Student: A methionine on a helix of Rab1a from Hexamita inflata lies against two aromatic rings of a 70-residue minibinder. What surrounds it?

The target sequence is: MNQKFNKTFKIIIEGARNPGKTQLFCELLNKNYNEAEIGPELGIEIVQYQNINYKLQIWDTHRQYNHMKLATMHYKGTHVVLIVFDVGNIETFNLCSMYIEQIRSNCHQNTQIMLVGQQFNYIRQVRIDEPILLAEMNNITYTEINYLEDTQQAIILLKQRITALAITNEYQ

The starting binder is: SDEEIERKFDRWLDAAERRGIDPEAFVRLYVRHYGRRGDAPRNIRLLIDVLRRRVKDPALFERLRDILLS

Structure prediction before any mutation:
Amino acid sequence: MNQKFNKTFKIIIEGARNPGKTQLFCELLNKNYNEAEIGPELGIEIVQYQNINYKLQIWDTHRQYNHMKLATMHYKGTHVVLIVFDVGNIETFNLCSMYIEQIRSNCHQNTQIMLVGQQFNYIRQVRIDEPILLAEMNNITYTEINYLEDTQQAIILLKQRITALAITNEYQ
Amino acid sequence: SDEEIERKFDRWLDAAERRGIDPEAFVRLYVRHYGRRGDAPRNIRLLIDVLRRRVKDPALFERLRDILLS
């Protein structure tokens, strides 16, 4: 018997250069990070939310599109955008508002945005209050992932939150 | 409209206060994220107007204005 799917949601990962976009892509798809094995720009993940299976179609467009014109082509029809930064690199955070505005200008107004901070090491340049404030200023949500700790539960919860946001887009 | 932008800045400053972020820290965050945008001169002028009515200490207000205009 085939799995029962209610909806397929389009998710894209955005962010400055080297904020860990590929790392997050691999985590969401239950893949080990390996640049030699990461060829496709698209992955499919199935998430059960409220006893319904949803298909998340996740795009890591910056991995294969170093052609800036093509990056915005994937915005059409997107349900959720994950804007990623590295808490150890304040320059990746300082560009997040630009990505928020780019999404708001190029996507449907119902497209949901989540700001995702990633901690890869002990150095922290971005105080946790700053991305929380930036998210509140822009009416978006913030999630932080600490890879120095057990990430498995954090990623499961993140998938649930992404799915919940995508569902909100559908009922607007 | 200018009034909508000022109400937005009031909400943002209220949010910063709830999180223990003082006005100078807010202004530095704002400049890092929004200070190089094409609409920055208008938005900075409006933010200065909002800060003029919210900040009671004149020395602090001048400091905040100087940061925004740098």

Tutor: That is the target's Met137, touched by the binder's Trp12 and Phe26. It forms a hydrophobic patch with Phe93, Leu133 and Leu134, bordered by Asn94, Ser97, Glu101, Glu130 and Glu136. Every residue we discuss numbered 90 or above is the target's, and the rest are the binder's. All structures and binding effects here are model predictions, so experiments might show something different.

Student: The starting design is our incumbent, the one to beat. What does Arg32His do?

Tutor: Arg32, on the binder's second helix, hydrogen-bonds to Asn94 and forms a salt bridge with Glu130. The substitution is predicted to impair binding severely. No reliable bound arrangement emerges, perhaps because histidine is too short and too rarely charged to keep that bridge.

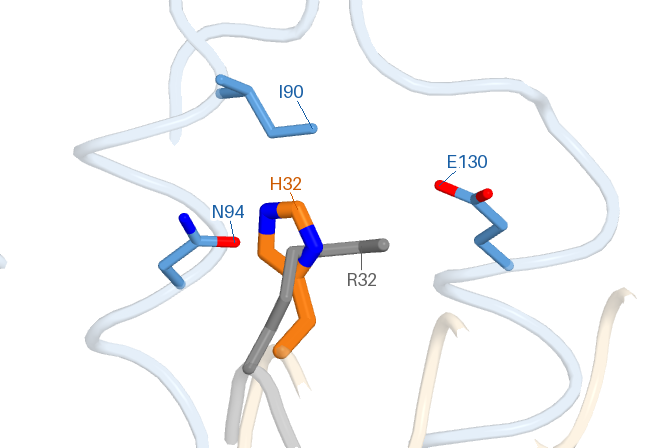
Arg32His, with the old side chain gray, the new one orange, and target residues Ile90, Asn94 and Glu130 blue. These views use one predicted model apiece and draw its polar contacts as dashes; the discussion ignores those that don't recur across predictions.

Student: And Arg32His together with Arg37Asn?

Tutor: Besides Arg32's links to Asn94 and Glu130, this involves loop residue Arg37, which pairs with Glu101. Again the candidate is predicted to impair binding greatly, and its placement is uncertain. Arg32His does that alone, so we learn little about Asn37.

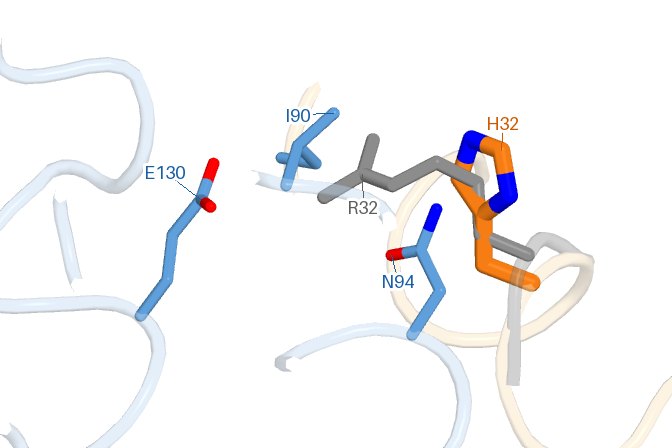
Arg32His in the double substitution, near target Ile90, Asn94 and Glu130.

Student: What about Gly38Glu?

Tutor: Gly38 sits in a loop with no lasting target contact. Predicted binding is essentially unchanged. Glutamate finds no partner either, which probably explains the indifference, and the incumbent stays.

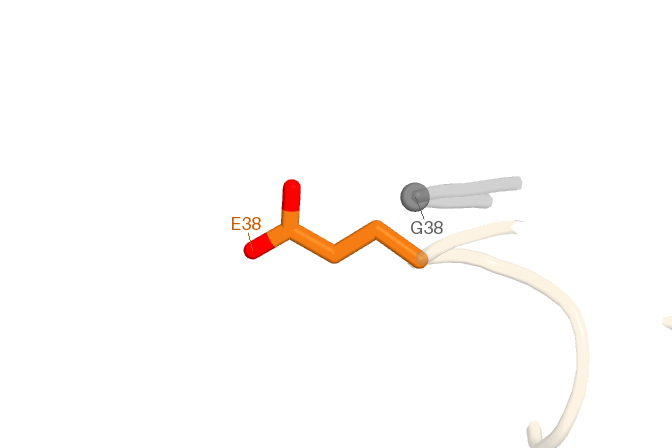
Gly38Glu, with no target residue near enough to draw.

Student: How does Arg19His fare?

Tutor: Arg19, on the first helix, rests against Ile132 and forms a salt bridge with Glu136. Histidine is predicted to improve binding, making this the new incumbent. It still touches Ile132 and hydrogen-bonds to Glu136. With Arg18 already pairing with that glutamate, a compact polar neighbour may suit better than another flexible positive charge.

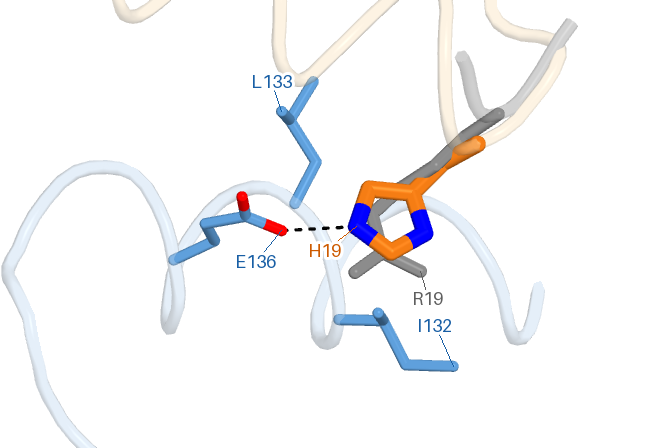
Arg19His beside target Ile132, Leu133 and Glu136.

Student: Suppose we add Ile21Met and Phe26Tyr?

Tutor: Loop residue Ile21 touches Asp129 and Leu133, while Phe26 lies against Met137. Together the substitutions are predicted to impair binding sharply. Met21 adds contact with Glu130, but Tyr26 trades Met137 for Leu133, and Trp12 loses its hydrogen bond to the Met137 backbone. Disturbance around Met137 is a plausible cause, though either substitution could be responsible.

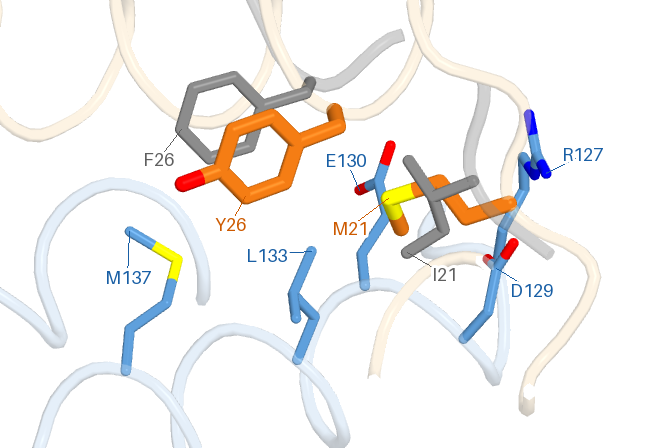
Ile21Met and Phe26Tyr among target Arg127, Asp129, Glu130, Leu133 and Met137.

Student: What happens with Arg18His?

Tutor: Arg18 makes the first helix's remaining salt bridge to Glu136. Replacing it is predicted to impair binding. His18 has no steady partner, although His19 now also rests against Glu136. That glutamate seems to favor having one long, positive side chain within reach.

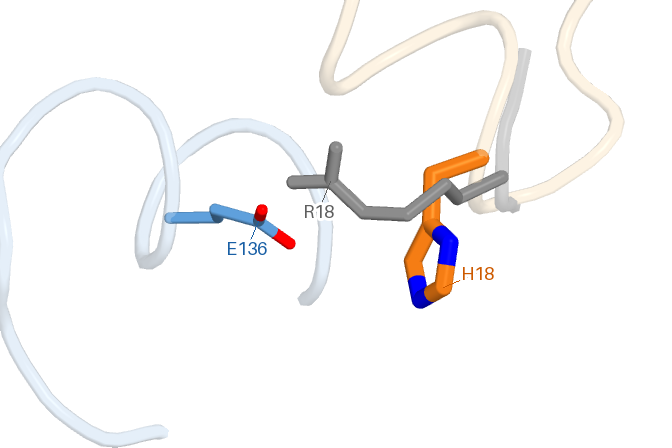
Arg18His and target Glu136.

Student: And Arg32Gln with Arg37His?

Tutor: Arg32 engages Asn94 and Glu130, and in this incumbent Arg37 engages Ser97 and Glu101. The pair is predicted to impair binding. Gln32 merely touches Asn94, and His37 hydrogen-bonds to Glu101. Losing both salt bridges probably matters, but their shares cannot be separated.

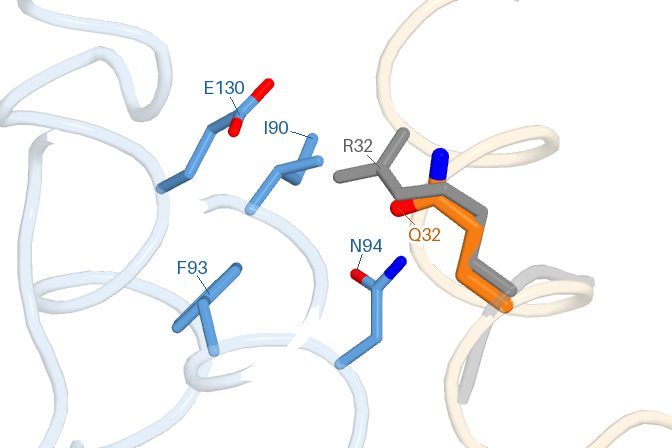
Arg32Gln near target Ile90, Phe93, Asn94 and Glu130.

Student: What comes of His19Ile plus Leu29His?

Tutor: His19 contacts Ile132 and Glu136, and Leu29, on the second helix, touches Glu130 and Met137. This candidate is predicted to impair binding heavily, with no dependable docked position. Removing a hydrogen bond at the edge and putting a polar ring against the hydrophobic patch could each contribute.

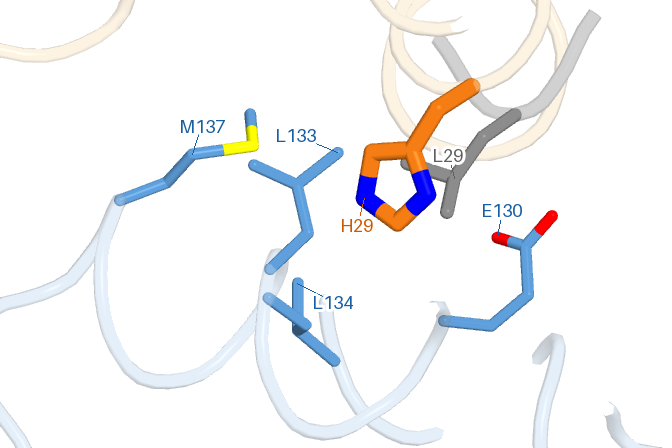
Leu29His with target Glu130, Leu133, Leu134 and Met137.

Student: How about Ile21Pro with Leu29Phe?

Tutor: Ile21 covers Asp129 and Leu133, and Leu29 still meets Glu130 and Met137. A large impairment of binding is predicted. Phe29 spreads across the hydrophobic patch, yet Pro21 only grazes Leu133, Ala16 loses Leu133, and His33 loses Leu134 and its bond to the Asn94 backbone. The ring may wedge the surfaces apart, or proline may distort the loop.

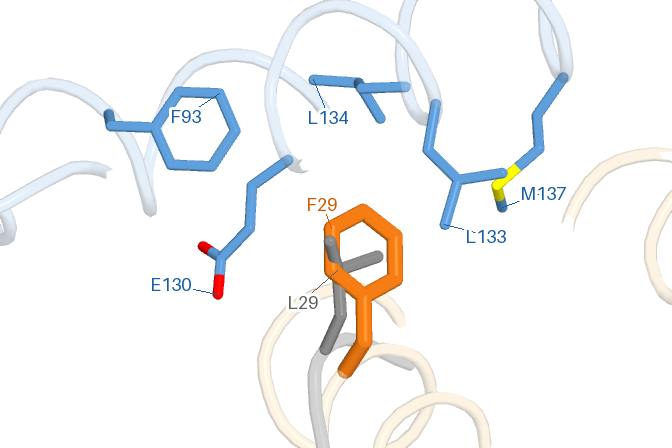
Leu29Phe against target Phe93, Glu130, Leu133, Leu134 and Met137.

Student: What do Ala15His and His33Leu do?

Tutor: Ala15 touches Glu136. His33, on the second helix, nestles against Phe93 and Leu134 and hydrogen-bonds with Asn94 and Ser97. The combination is predicted to impair binding greatly. His15 bonds to Glu136 while Arg18 and His19 lose their bonds to it, suggesting crowding. Leu33 also gives up histidine's side-chain hydrogen bonds, so the cause is unresolved.

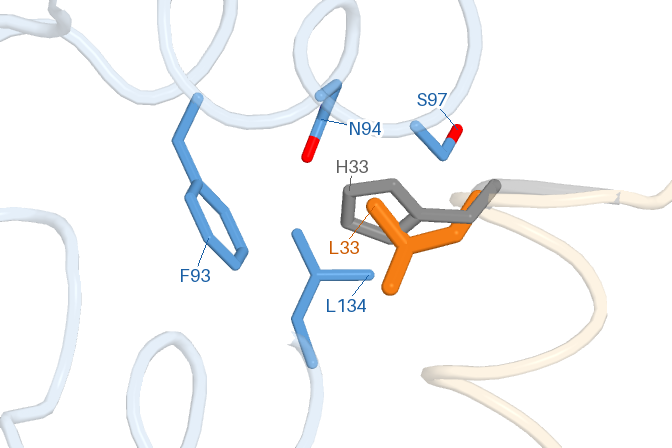
His33Leu among target Phe93, Asn94, Ser97 and Leu134.

Student: And His33Gln with Ala59Gly?

Tutor: His33 occupies that same niche by Ser97, while Ala59, on the fourth helix, has no steady target contact. These are predicted to improve binding greatly, and both enter the incumbent. Gln33 hydrogen-bonds to the backbones of Phe93 and Ser97 and to the serine's side chain. Leu29 shifts from Met137 to Phe93 and Leu133, and Tyr34 gains Leu134, although His19 leaves Ile132 and Arg32 loses its Asn94 bond. Glutamine may seat the helix better, but its effect is not isolated from that of Gly59.

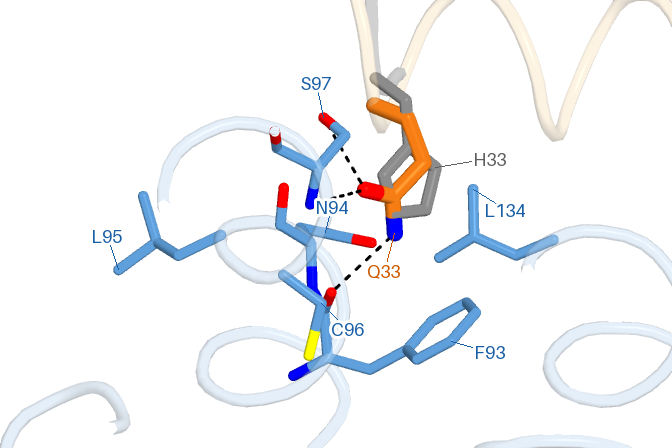
His33Gln beside target Phe93 through Ser97 and Leu134.

Student: From there, what does Gln33Leu do?

Tutor: Gln33 has those hydrogen bonds and lies against Asn94, Ser97 and Leu134. Binding is predicted to stay about level, so the incumbent keeps glutamine. Leucine fills the niche and bonds to Ser97 through its backbone, while Arg32 regains its Asn94 bond. Good packing can apparently offset the lost side-chain bonds here.

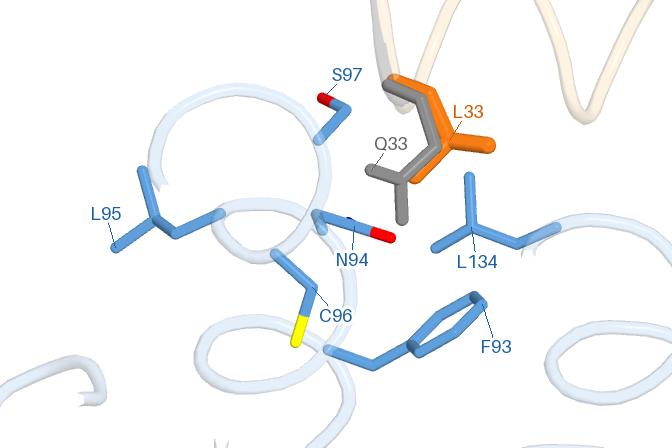
Gln33Leu beside target Phe93 through Ser97 and Leu134.

Student: What about Ala16Leu and Phe26Trp?

Tutor: Ala16 faces Leu133, and Phe26 faces Met137. Enlarging both is predicted to impair binding severely. No convincing complex forms in the model, possibly because one or both positions lack room.

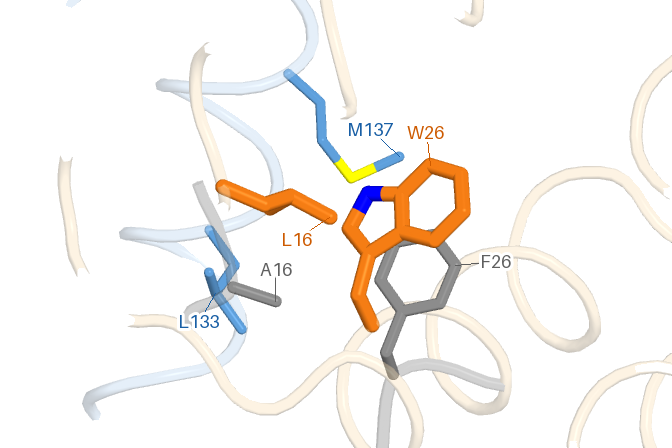
Phe26Trp and Ala16Leu with target Leu133 and Met137.

Student: How does Gln33Asn compare?

Tutor: Gln33 reaches Leu134 and the backbones of Phe93 and Ser97. Shortening it by one carbon is predicted to impair binding sharply. Asn33 keeps only contact with Asn94 and its own backbone bond to Ser97, and Leu29 loses Phe93 and Leu133. Since leucine is tolerated, asparagine probably offers neither glutamine's reach nor leucine's hydrophobic packing.

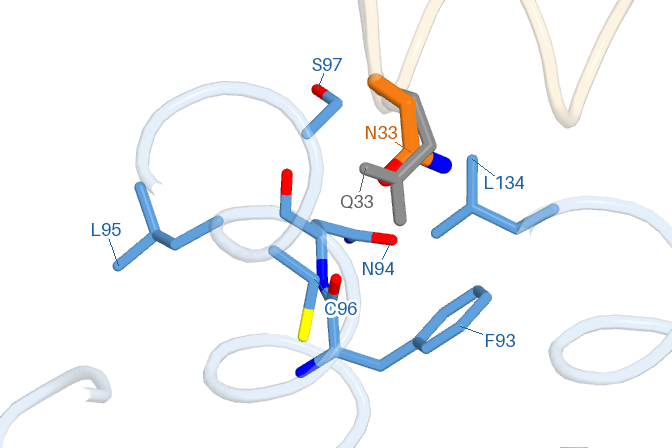
Gln33Asn beside target Phe93 through Ser97 and Leu134.

Student: And Tyr34Val?

Tutor: Tyr34, on the second helix, lies across Ser97 and Leu134 and hydrogen-bonds to Asn138. Valine is predicted to impair binding greatly. It just brushes Ser97, presumably being too short to span that surface, and it has no hydroxyl for Asn138.

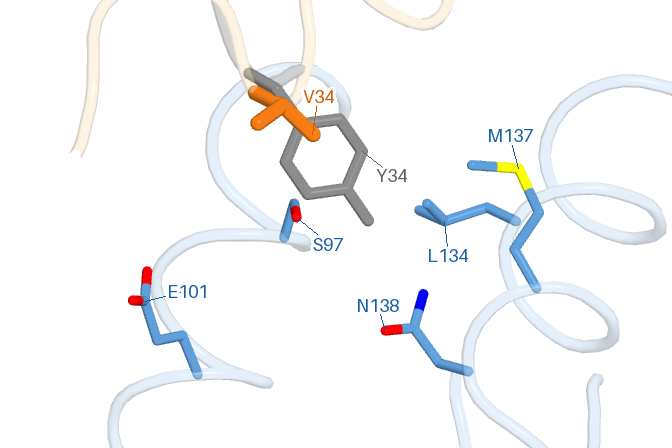
Tyr34Val near target Ser97, Glu101, Leu134, Met137 and Asn138.

Student: What happens with Phe26Leu plus Tyr34Asp?

Tutor: Phe26 covers Met137, and Tyr34 meets Ser97, Leu134 and Asn138. Exchanging both rings is predicted to impair binding drastically, leaving no trustworthy pose. Lost aromatic surface could explain it, as could a negative charge near Leu134 and Glu101.

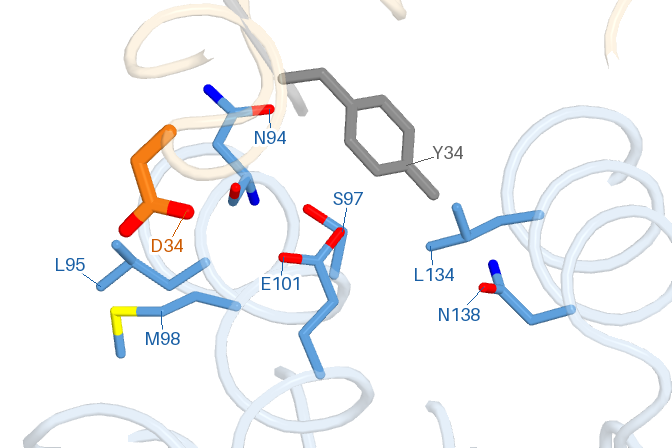
Tyr34Asp laid onto the earlier design's pose, with target residues including Ser97, Glu101, Leu134 and Asn138.

Student: What about Ser1Gly with Arg37Phe?

Tutor: Ser1 has no lasting target contact. Arg37 now bonds to Ser97, touches Met98 and pairs with Glu101. This candidate is predicted to improve binding and becomes the incumbent. Phe37 lies against those same residues, while Gly1 stays free. Elsewhere His19 gains Leu133, Tyr34 gains Met137, and Arg32 recovers its Asn94 bond. Aromatic packing may outweigh an exposed salt bridge, though neither substitution is tested alone.

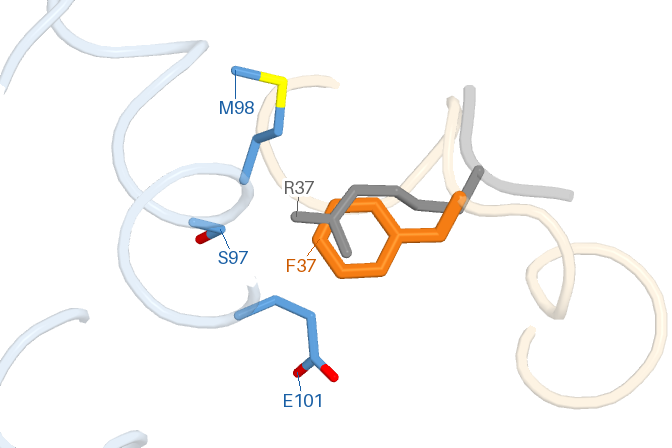
Arg37Phe against target Ser97, Met98 and Glu101.

Student: And Phe26Val with Gln33Thr?

Tutor: Phe26 rests on Met137, and Gln33 bonds to Phe93 and Ser97. The pair is predicted to impair binding severely. The binder cannot be placed with confidence, perhaps because these short, branched residues leave gaps and suit a helix poorly.

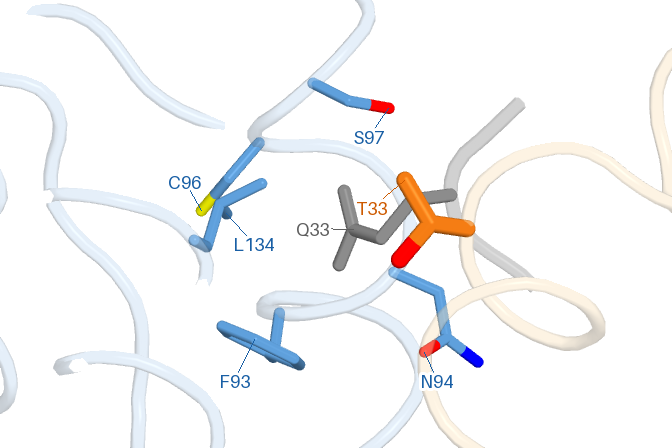
Gln33Thr near target Phe93, Asn94, Cys96, Ser97 and Leu134.

Student: Which design comes out best overall?

Tutor: The one carrying Ser1Gly, Arg19His, His33Gln, Arg37Phe and Ala59Gly. Together they are predicted to improve binding greatly over the start, with a confidently modelled interface.

Its sequence is: GDEEIERKFDRWLDAAERHGIDPEAFVRLYVRQYGRFGDAPRNIRLLIDVLRRRVKDPGLFERLRDILLS

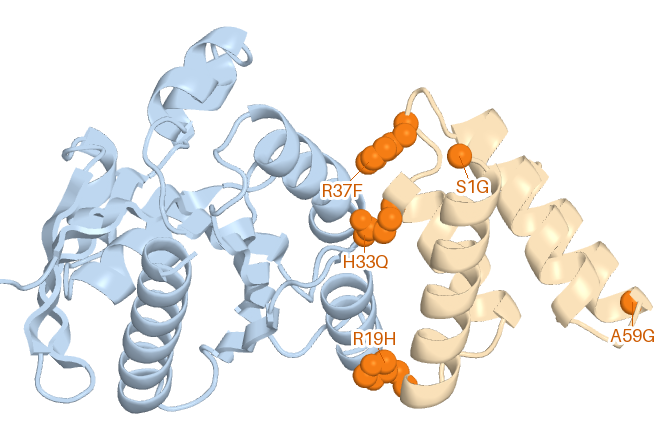
The whole final complex, with the target pale blue, the binder pale orange, and side chains that differ from the start as orange spheres.

Student: So what does this target want from a binder?

Tutor: The predictions favor a closely fitted hydrophobic centre: Trp12 and Phe26 on Met137, Ala16, Ile21 and Leu29 around Leu133, and Tyr34 stretching across Leu134 to Asn138. Position 33 does well with glutamine reaching the target's backbone, or with leucine filling the niche. At the acidic rim, they favor Arg18 and His19 for Glu136 and Arg32 for Glu130, whereas position 37 can be aromatic beside Met98.

They disfavor histidine at 18 or 32, asparagine at 33 and valine at 34. Candidates that enlarge Ala15 or Ala16, or replace Ile21, Phe26 or Leu29, also have much weaker predicted binding, but that evidence comes only from paired substitutions and is less certain for any one position.